# Reading a nanobody interface on a DUF1653 protein

A tryptophan sits in a loop of our target, right after a glutamate, a threonine and an aspartate. The target is a DUF1653 domain-containing protein from Oxalobacteraceae, and the binder is a nanobody.

Target sequence: MTEPCIVPGVYQHYKGKKYFVLGLSKNTETGEVCVVYRPLYETDWAQLVHRNAAMFAEQVDVGGVQTPRFKLIAS

Starting nanobody: QVQLVESGGGLVQPGGSLRLSCAASGFIFLSYEMNWVRQPPGKGLEWVSAINWNGDTTYYADSVEGRFTIIRDNDKKMVYLQMTSLKTEDTAVYYCARVWPEEGDDRRGLILPEGQGTQVTVSS

In silico complex, binder last:
């Protein structure tokens, strides 16, 4: 089982922007599982975005410290 | 109508300083990480520096760390690159570029310029 446990709610990207996660989606043609989320700031490029679910849930190296790419801050 | 207009380049001797400017329009400036990339003569694009959307965090290529400073002015929609201790290997056309914040952490090789760039020539 490679799909991360991702709950709907407000997440903060490690660079500070906030998003509302709607949930998971599955590409019906390829089977790819994505997280679907909405920027909580004004944008001119998309109302909804998605990203591979494993990638959404990754830890990233920020100044030598392993940091969640997206951190749940309210649900 | 996205526009990024670079300026401030010129001819300078090694050890000199320059300040590059980038005027942004036609997009929501505060939504984006801003970057400087450069193209040395006869070579591909090389990432130089990045600054987070709110200016709280800056990033530099190893080759420029300690010599260059990236600054953004969100009220004026301007990005600057303060360059000091310039070397002949800093000779390049410099471009500013935008990326949205979550992509900036692995965008250095994929950032494409949108403006004409500004020429910096470091020569004795």
């Amino acid at each position: 089982m490679t799909e991360p446990c991702i709950v709907p709610g407000v997440y903060q990207h490690y660079k500070g922007k906030k998003y509302f996660v709607l949930g998971l989606s599955k590409n019906t043609e390829t089977g790819e599982v994505c997280v679907v989320y909405r920027p909580l700031y004004e944008t001119d490029w998309a109302q909804l975005v998605h990203r591979n679910a494993a990638m959404f849930a990754e830890q990233v190296d920020v100044g030598g410290v392993q940091t969640p790419r997206f951190k749940l801050i309210a649900s | 109508q996205v526009q990024l207009v670079e300026s401030g380049g010129g001819l300078v001797q090694p050890g000199g300083s320059l300040r590059l400017s980038c005027a942004a329009s036609g997009f929501i400036f505060l939504s984006y990480e801003m970057n400087w990339v450069r193209q040395p003569p006869g070579k591909g694009l090389e990432w130089v520096s990045a600054i987070n959307w709110n200016g709280d965090t800056t990033y530099y290529a190893d080759s420029v760390e300690g010599r260059f400073t990236i600054i953004r002015d969100n009220d004026k929609k301007m990005v600057y690159l303060q360059m000091t201790s310039l070397k002949t290997e800093d000779t390049a056309v410099y471009y500013c570029a935008r990326v949205w914040p979550e992509e900036g952490d692995d965008r250095r090789g994929l950032i494409l310029p949108e403006g004409q760039g500004t020429q910096v020539t470091v020569s004795s």

Every structure and every effect on binding here is computed by a model, and none is measured. Residues are numbered sequentially along each chain, not by an antibody scheme.

In the starting model, the binder's first loop, CDR1, meets the target's acidic loop, E42 to W45. CDR2 lies against target K15, G16 and K17, while CDR3 reaches W45, other aromatic residues and the arginines R51 and R69. Each design makes one edit to the best binder so far, the baseline, and is compared with it.

## Target K15 to K17 and the W45 loop

What happens with P101→G, which removes a CDR3 proline resting against target K17? The design scores below the baseline, so proline stays. Glycine only grazes target Y19 and Y41. Elsewhere, some contacts form, but binder N52 loses its hydrogen bond to the target's K15 backbone and binder E102 its bond to target Y37. Proline's stiffness probably helps position the loop.

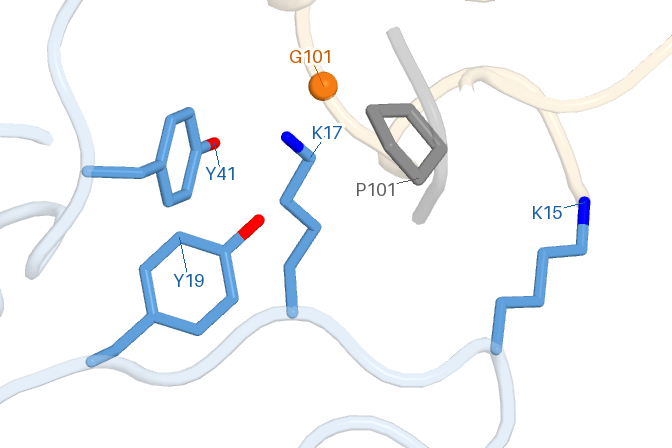
P101→G near target K17, Y19 and Y41, with the old side chain gray, the new residue orange and the target's residues blue. Dashes in these pictures mark polar contacts in a single prediction; only those that persist from model to model count as bonds in the text.

Binder Y32 hydrogen-bonds to target D44 and leans on W45, so how does the smaller, still polar side chain of Y32→N fare? It is predicted to bind more weakly and is dropped. The model cannot place this binder reliably, leaving no new contacts to read. Asparagine may be too short to reach D44 as tyrosine does.

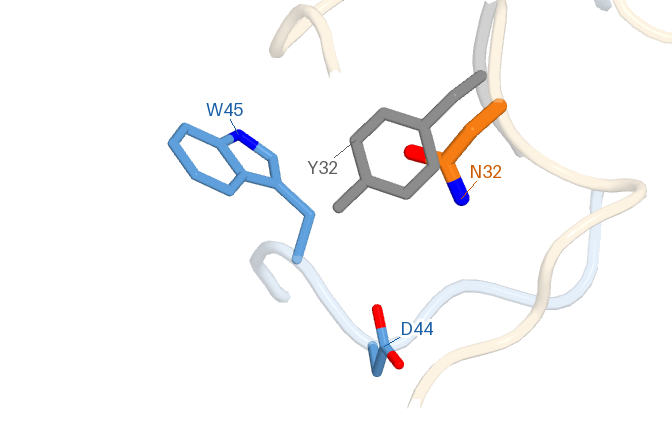
Y32→N beside target D44 and W45.

What about S31→F, which puts an aromatic ring where the binder's serine hydrogen-bonds to the backbone of target E42? This design falls far below the baseline, with no dependable arrangement of the complex. Phenylalanine has no hydroxyl and plausibly crowds the acidic loop.

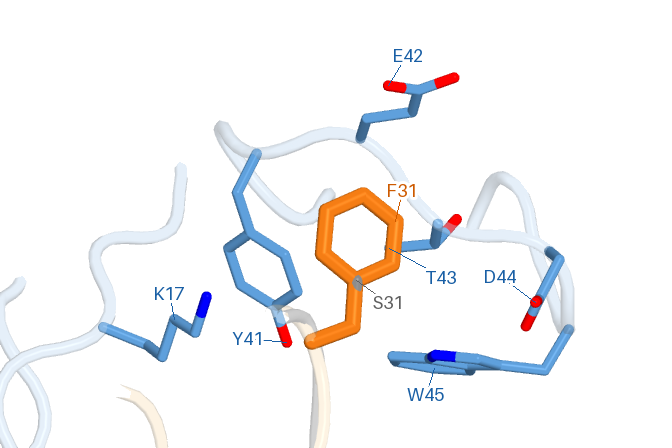
S31→F laid onto the earlier design's pose, with target K17 and Y41 to W45.

And if that same serine, bonded to E42, becomes a compact ring through S31→P? Predicted binding is far weaker, and serine stays. The binder's placement is again uncertain. Proline removes both the hydroxyl and the backbone NH and restricts the backbone, any of which could disturb CDR1.

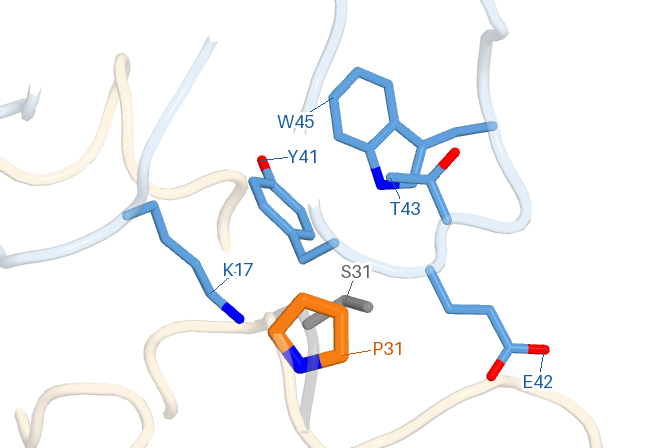
S31→P laid onto the earlier design's pose, near target Y41, E42 and T43.

In CDR2, binder W53 hydrogen-bonds to the backbone of target K15 and covers G16 and K17. What does W53→Q do? It scores far below the baseline and is set aside, and the model finds no convincing fit. Glutamine can also donate a hydrogen bond, so the likelier loss is the broad indole ring, which can lie close against a target glycine.

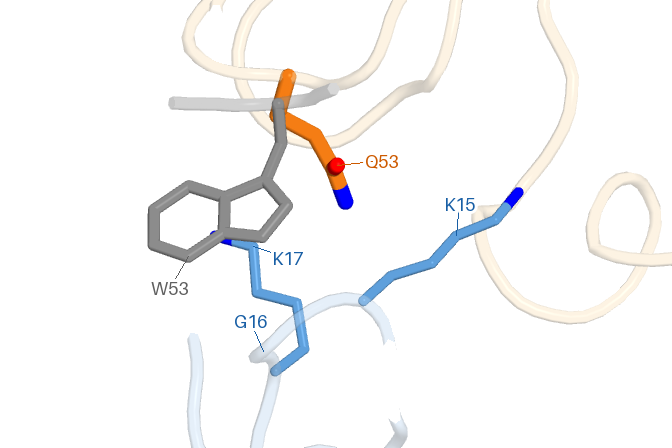
W53→Q with target K15, G16 and K17.

## CDR3 beside W45

Binder W100 lies against the target's own tryptophan, W45. What would you expect from W100→P? The design is predicted to bind more tightly and becomes the baseline. Proline still contacts W45, while binder S31 trades its bond to the E42 backbone for one to target T43, and binder D105 gains a hydrogen bond to target H13. A small, rigid ring may be enough for W45 while letting the loops settle more favorably.

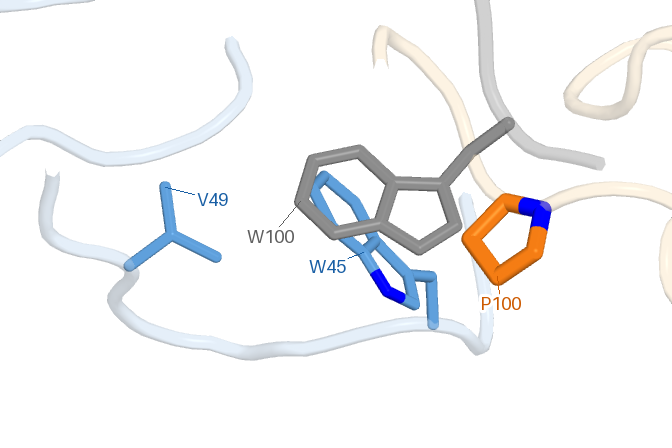
W100→P with target W45 and V49.

With P100 in place, binder P101 touches target Y41 and W45. How does P101→W compare? It scores below the new baseline and is not kept. Tryptophan retains those partners and adds target Y19 and Y37, but binder E102 loses a hydrogen bond to Y19. The wider contact apparently fails to repay that loss, or the loss of proline's constraint.

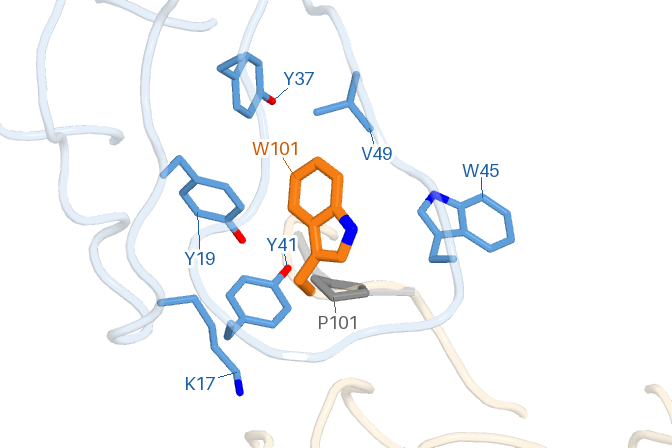
P101→W among target Y19, Y37, Y41 and W45.

## CDR1 along the acidic loop

Binder I28 lies across target E42, T43 and D44, and its backbone hydrogen-bonds to D44. What follows when I28→S offers this polar stretch a hydroxyl? The model predicts weaker binding, so isoleucine remains. Serine keeps the backbone bond and adds hydrogen bonds to D44, yet its close packing shrinks to T43. Exposed hydrogen bonds compete with water and may be worth less than the surface isoleucine covers.

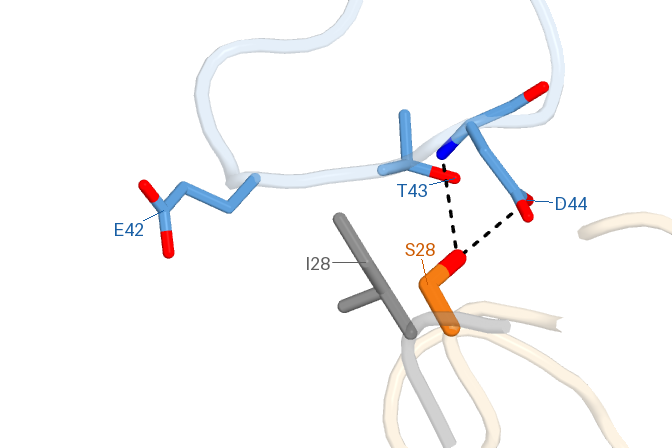
I28→S against target E42, T43 and D44.

Binder S31 now sits against target Y41 and T43 and hydrogen-bonds to T43. What does a negative charge, S31→D, bring? The design lands far below the baseline and is discarded. Aspartate preserves those contacts and even bonds to the backbone of target D44, but it also comes close to that residue's negative charge. Repulsion is the likely cost.

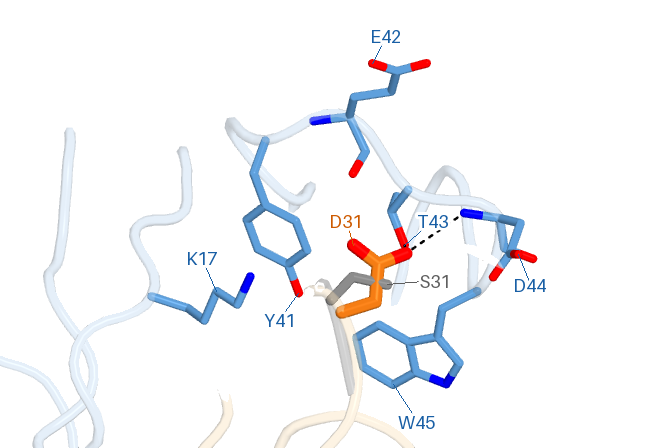
S31→D with target Y41, T43 and D44.

## The stretch from H13 to K17

Binder D105 hydrogen-bonds to target H13 and Y14, rests against Y14 and forms a salt bridge with R69. Where does D105→H rank? It scores about level with the baseline, which keeps its aspartate. Histidine gives up those interactions and merely brushes target K15. The contacts do not explain why so little changes.

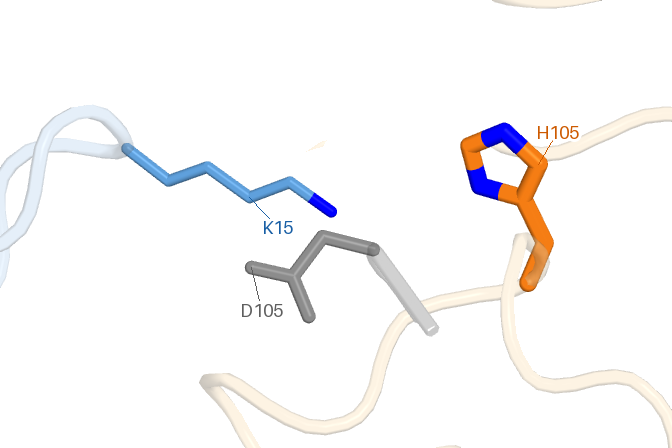
D105→H near target K15, with the old binder laid onto the new pose.

How does W53→Q behave on the P100 baseline, where binder W53 still bonds to the target's K15 backbone and lies against K17? Once more it is predicted to bind far more weakly, and no trustworthy complex emerges. Tryptophan stays, its role seemingly unaffected by the change in CDR3.

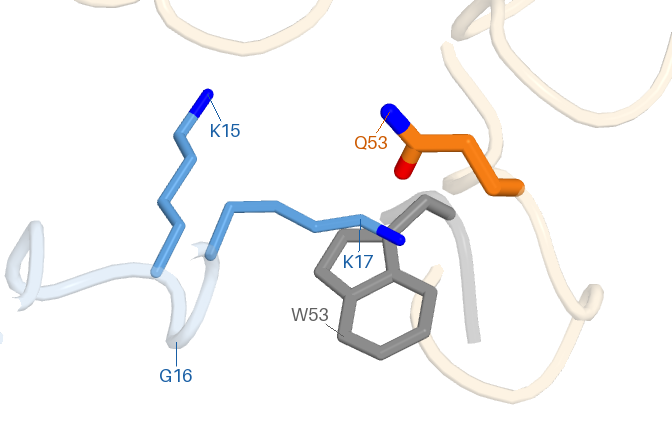
W53→Q beside target K15, G16 and K17.

## Around T43 and D44

What happens when Y32→F removes just the hydroxyl through which binder Y32 bonds to target D44? The design scores below the baseline and is dropped. Phenylalanine makes only glancing contact with D44 and W45, although the backbone of binder G104 gains a bond to target K15. Together with the asparagine result, this suggests that the position needs a hydrogen-bond donor held at tyrosine's reach.

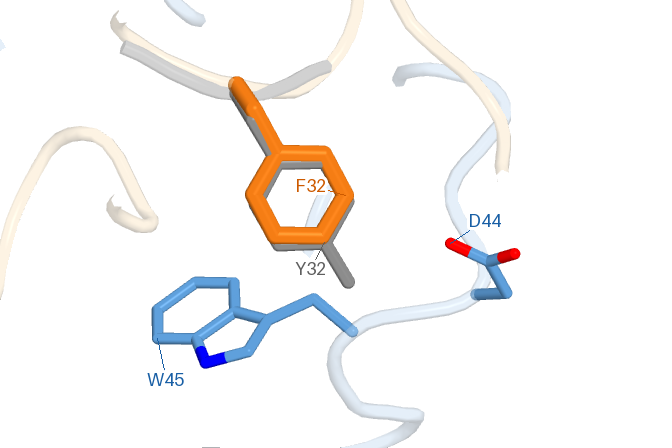
Y32→F with target D44 and W45.

Now consider S31→T, adding a methyl group to the serine that touches target Y41 and bonds to T43. Which way does it go? It is predicted to bind more tightly, and T31 joins P100 in the baseline. Threonine keeps both the hydrogen bond and the packing with T43, while binder E102 loses its packing against target Y19. No new contact explains the gain, though the branched side chain may hold its hydroxyl more steadily.

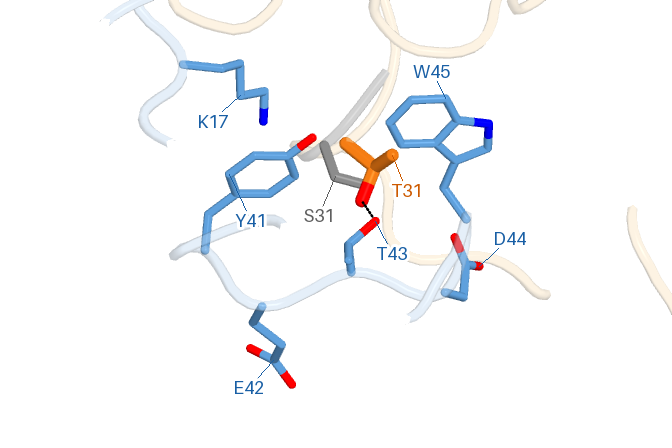
S31→T with target K17 and Y41 to W45.

What of I28→L, which swaps the isoleucine spanning target E42, T43 and D44 for its isomer? Leucine scores below the baseline, and isoleucine stays. It touches the same residues and keeps the backbone bond to D44, so the contacts offer no explanation. Since serine also scores lower, isoleucine's particular shape may matter.

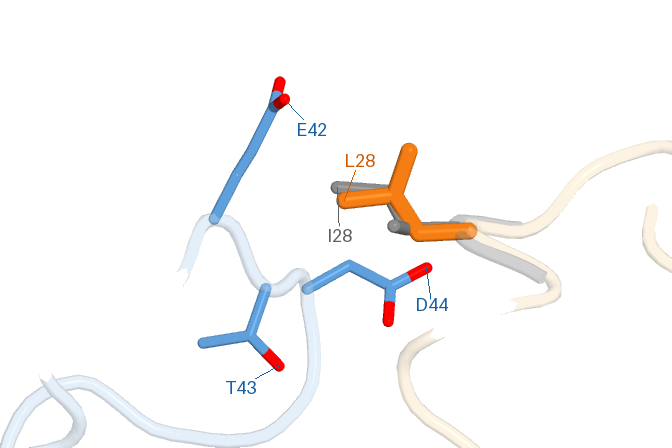
I28→L along target E42, T43 and D44.

## The lysines and the W45 loop

Binder W53 covers target G16 and K17 and bonds to the K15 backbone. How does a small hydroxyl side chain, W53→S, fare there? Binding is predicted to be far weaker, and the edit is rejected. The model cannot settle on a placement. Like glutamine, serine can hydrogen-bond but lacks the flat ring that this surface seems to need.

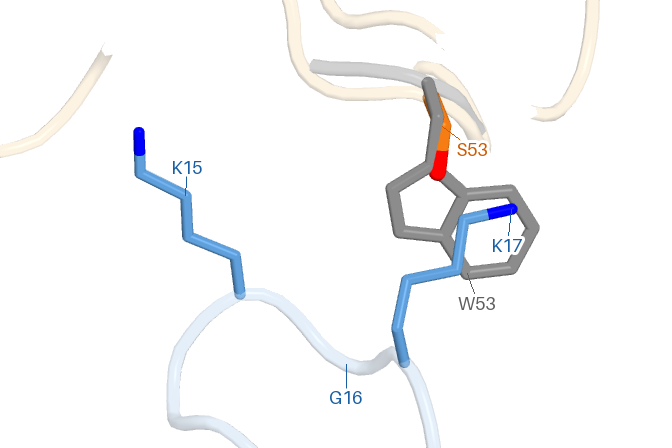
W53→S with target K15, G16 and K17.

Binder E103 only skims target W45. What comes of reversing its charge with E103→R? The design scores below the baseline, so glutamate is retained. Arginine makes scant contact with target K15, and although binder E102 regains its packing against target Y19, binder D105 loses a salt bridge to target R51. A positive charge may unsettle a loop that faces lysines and arginines.

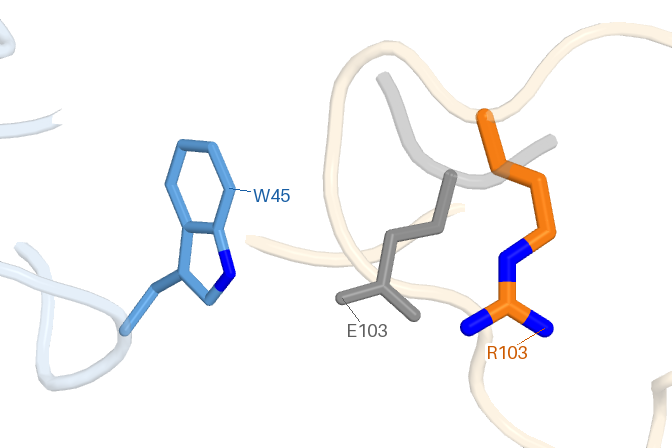
E103→R near target W45.

In this baseline, binder P101 rests on target W45. What does P101→Y give? It is predicted to bind far more weakly, with no reliable geometry, and proline stays. Size alone cannot be the reason, since glycine also loses and the larger tryptophan costs less on an earlier baseline. All three give up proline's backbone constraint, the likeliest shared cause.

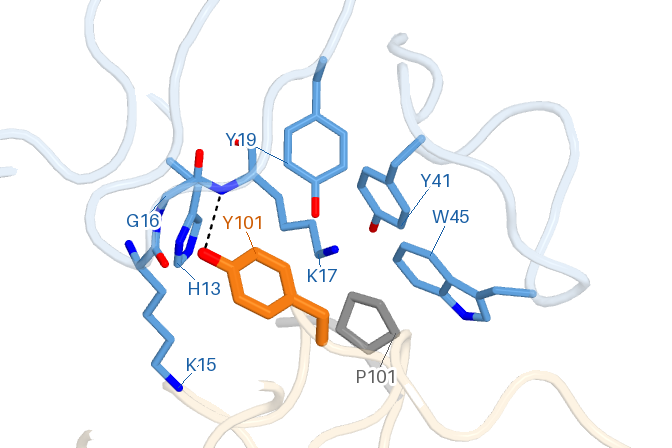
P101→Y among target K17, Y19, Y41 and W45.

Binder T31 touches and hydrogen-bonds to target T43, between the acidic E42 and D44. What does a positive charge, T31→R, do there? The design scores far below the baseline, which stands, and its placement is too uncertain to interpret. Whatever attraction arginine offers, it is probably too long for a spot that suits serine and threonine.

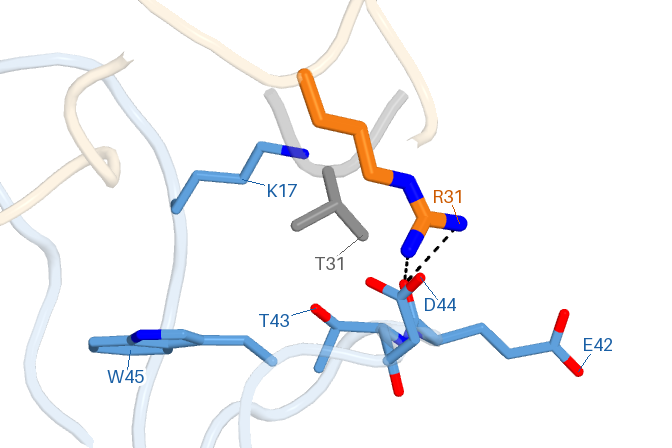
T31→R with target K17 and E42 to W45.

## The whole interface

The best design is S31→T + W100→P, which is predicted to bind far more tightly than the start and has a confidently modelled interface.

Final nanobody: QVQLVESGGGLVQPGGSLRLSCAASGFIFLTYEMNWVRQPPGKGLEWVSAINWNGDTTYYADSVEGRFTIIRDNDKKMVYLQMTSLKTEDTAVYYCARVPPEEGDDRRGLILPEGQGTQVTVSS

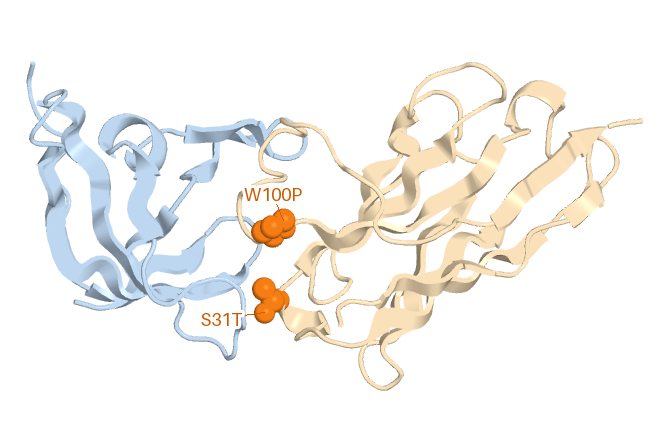
The final complex, with the target pale blue, the binder pale orange and the changed side chains, T31 and P100, as orange spheres.

So what does this target want from a binder? Along its acidic loop, the predictions favor isoleucine at binder position 28, a small, neutral hydroxyl side chain at 31, preferably threonine, and tyrosine at 32 to reach target D44. Against target K15 to K17 they strongly favor tryptophan at 53. Beside W45 they favor prolines at both 100 and 101.

Binder E102 meets target H13, Y19, Y37, R51 and F70, and binder L30, E33 and N52 engage the target's lysines, but none of these is edited, so their importance is untested. Glutamate is preferred to arginine at 103, while 105 accepts histidine about as well as aspartate.

The predictions argue against bulk, charge or proline at 31, against smaller polar residues at 53, and against removing the hydroxyl at 32 or the proline at 101. They also caution against judging an edit by its added contacts: on this surface, side-chain fit and loop shape appear to count for more.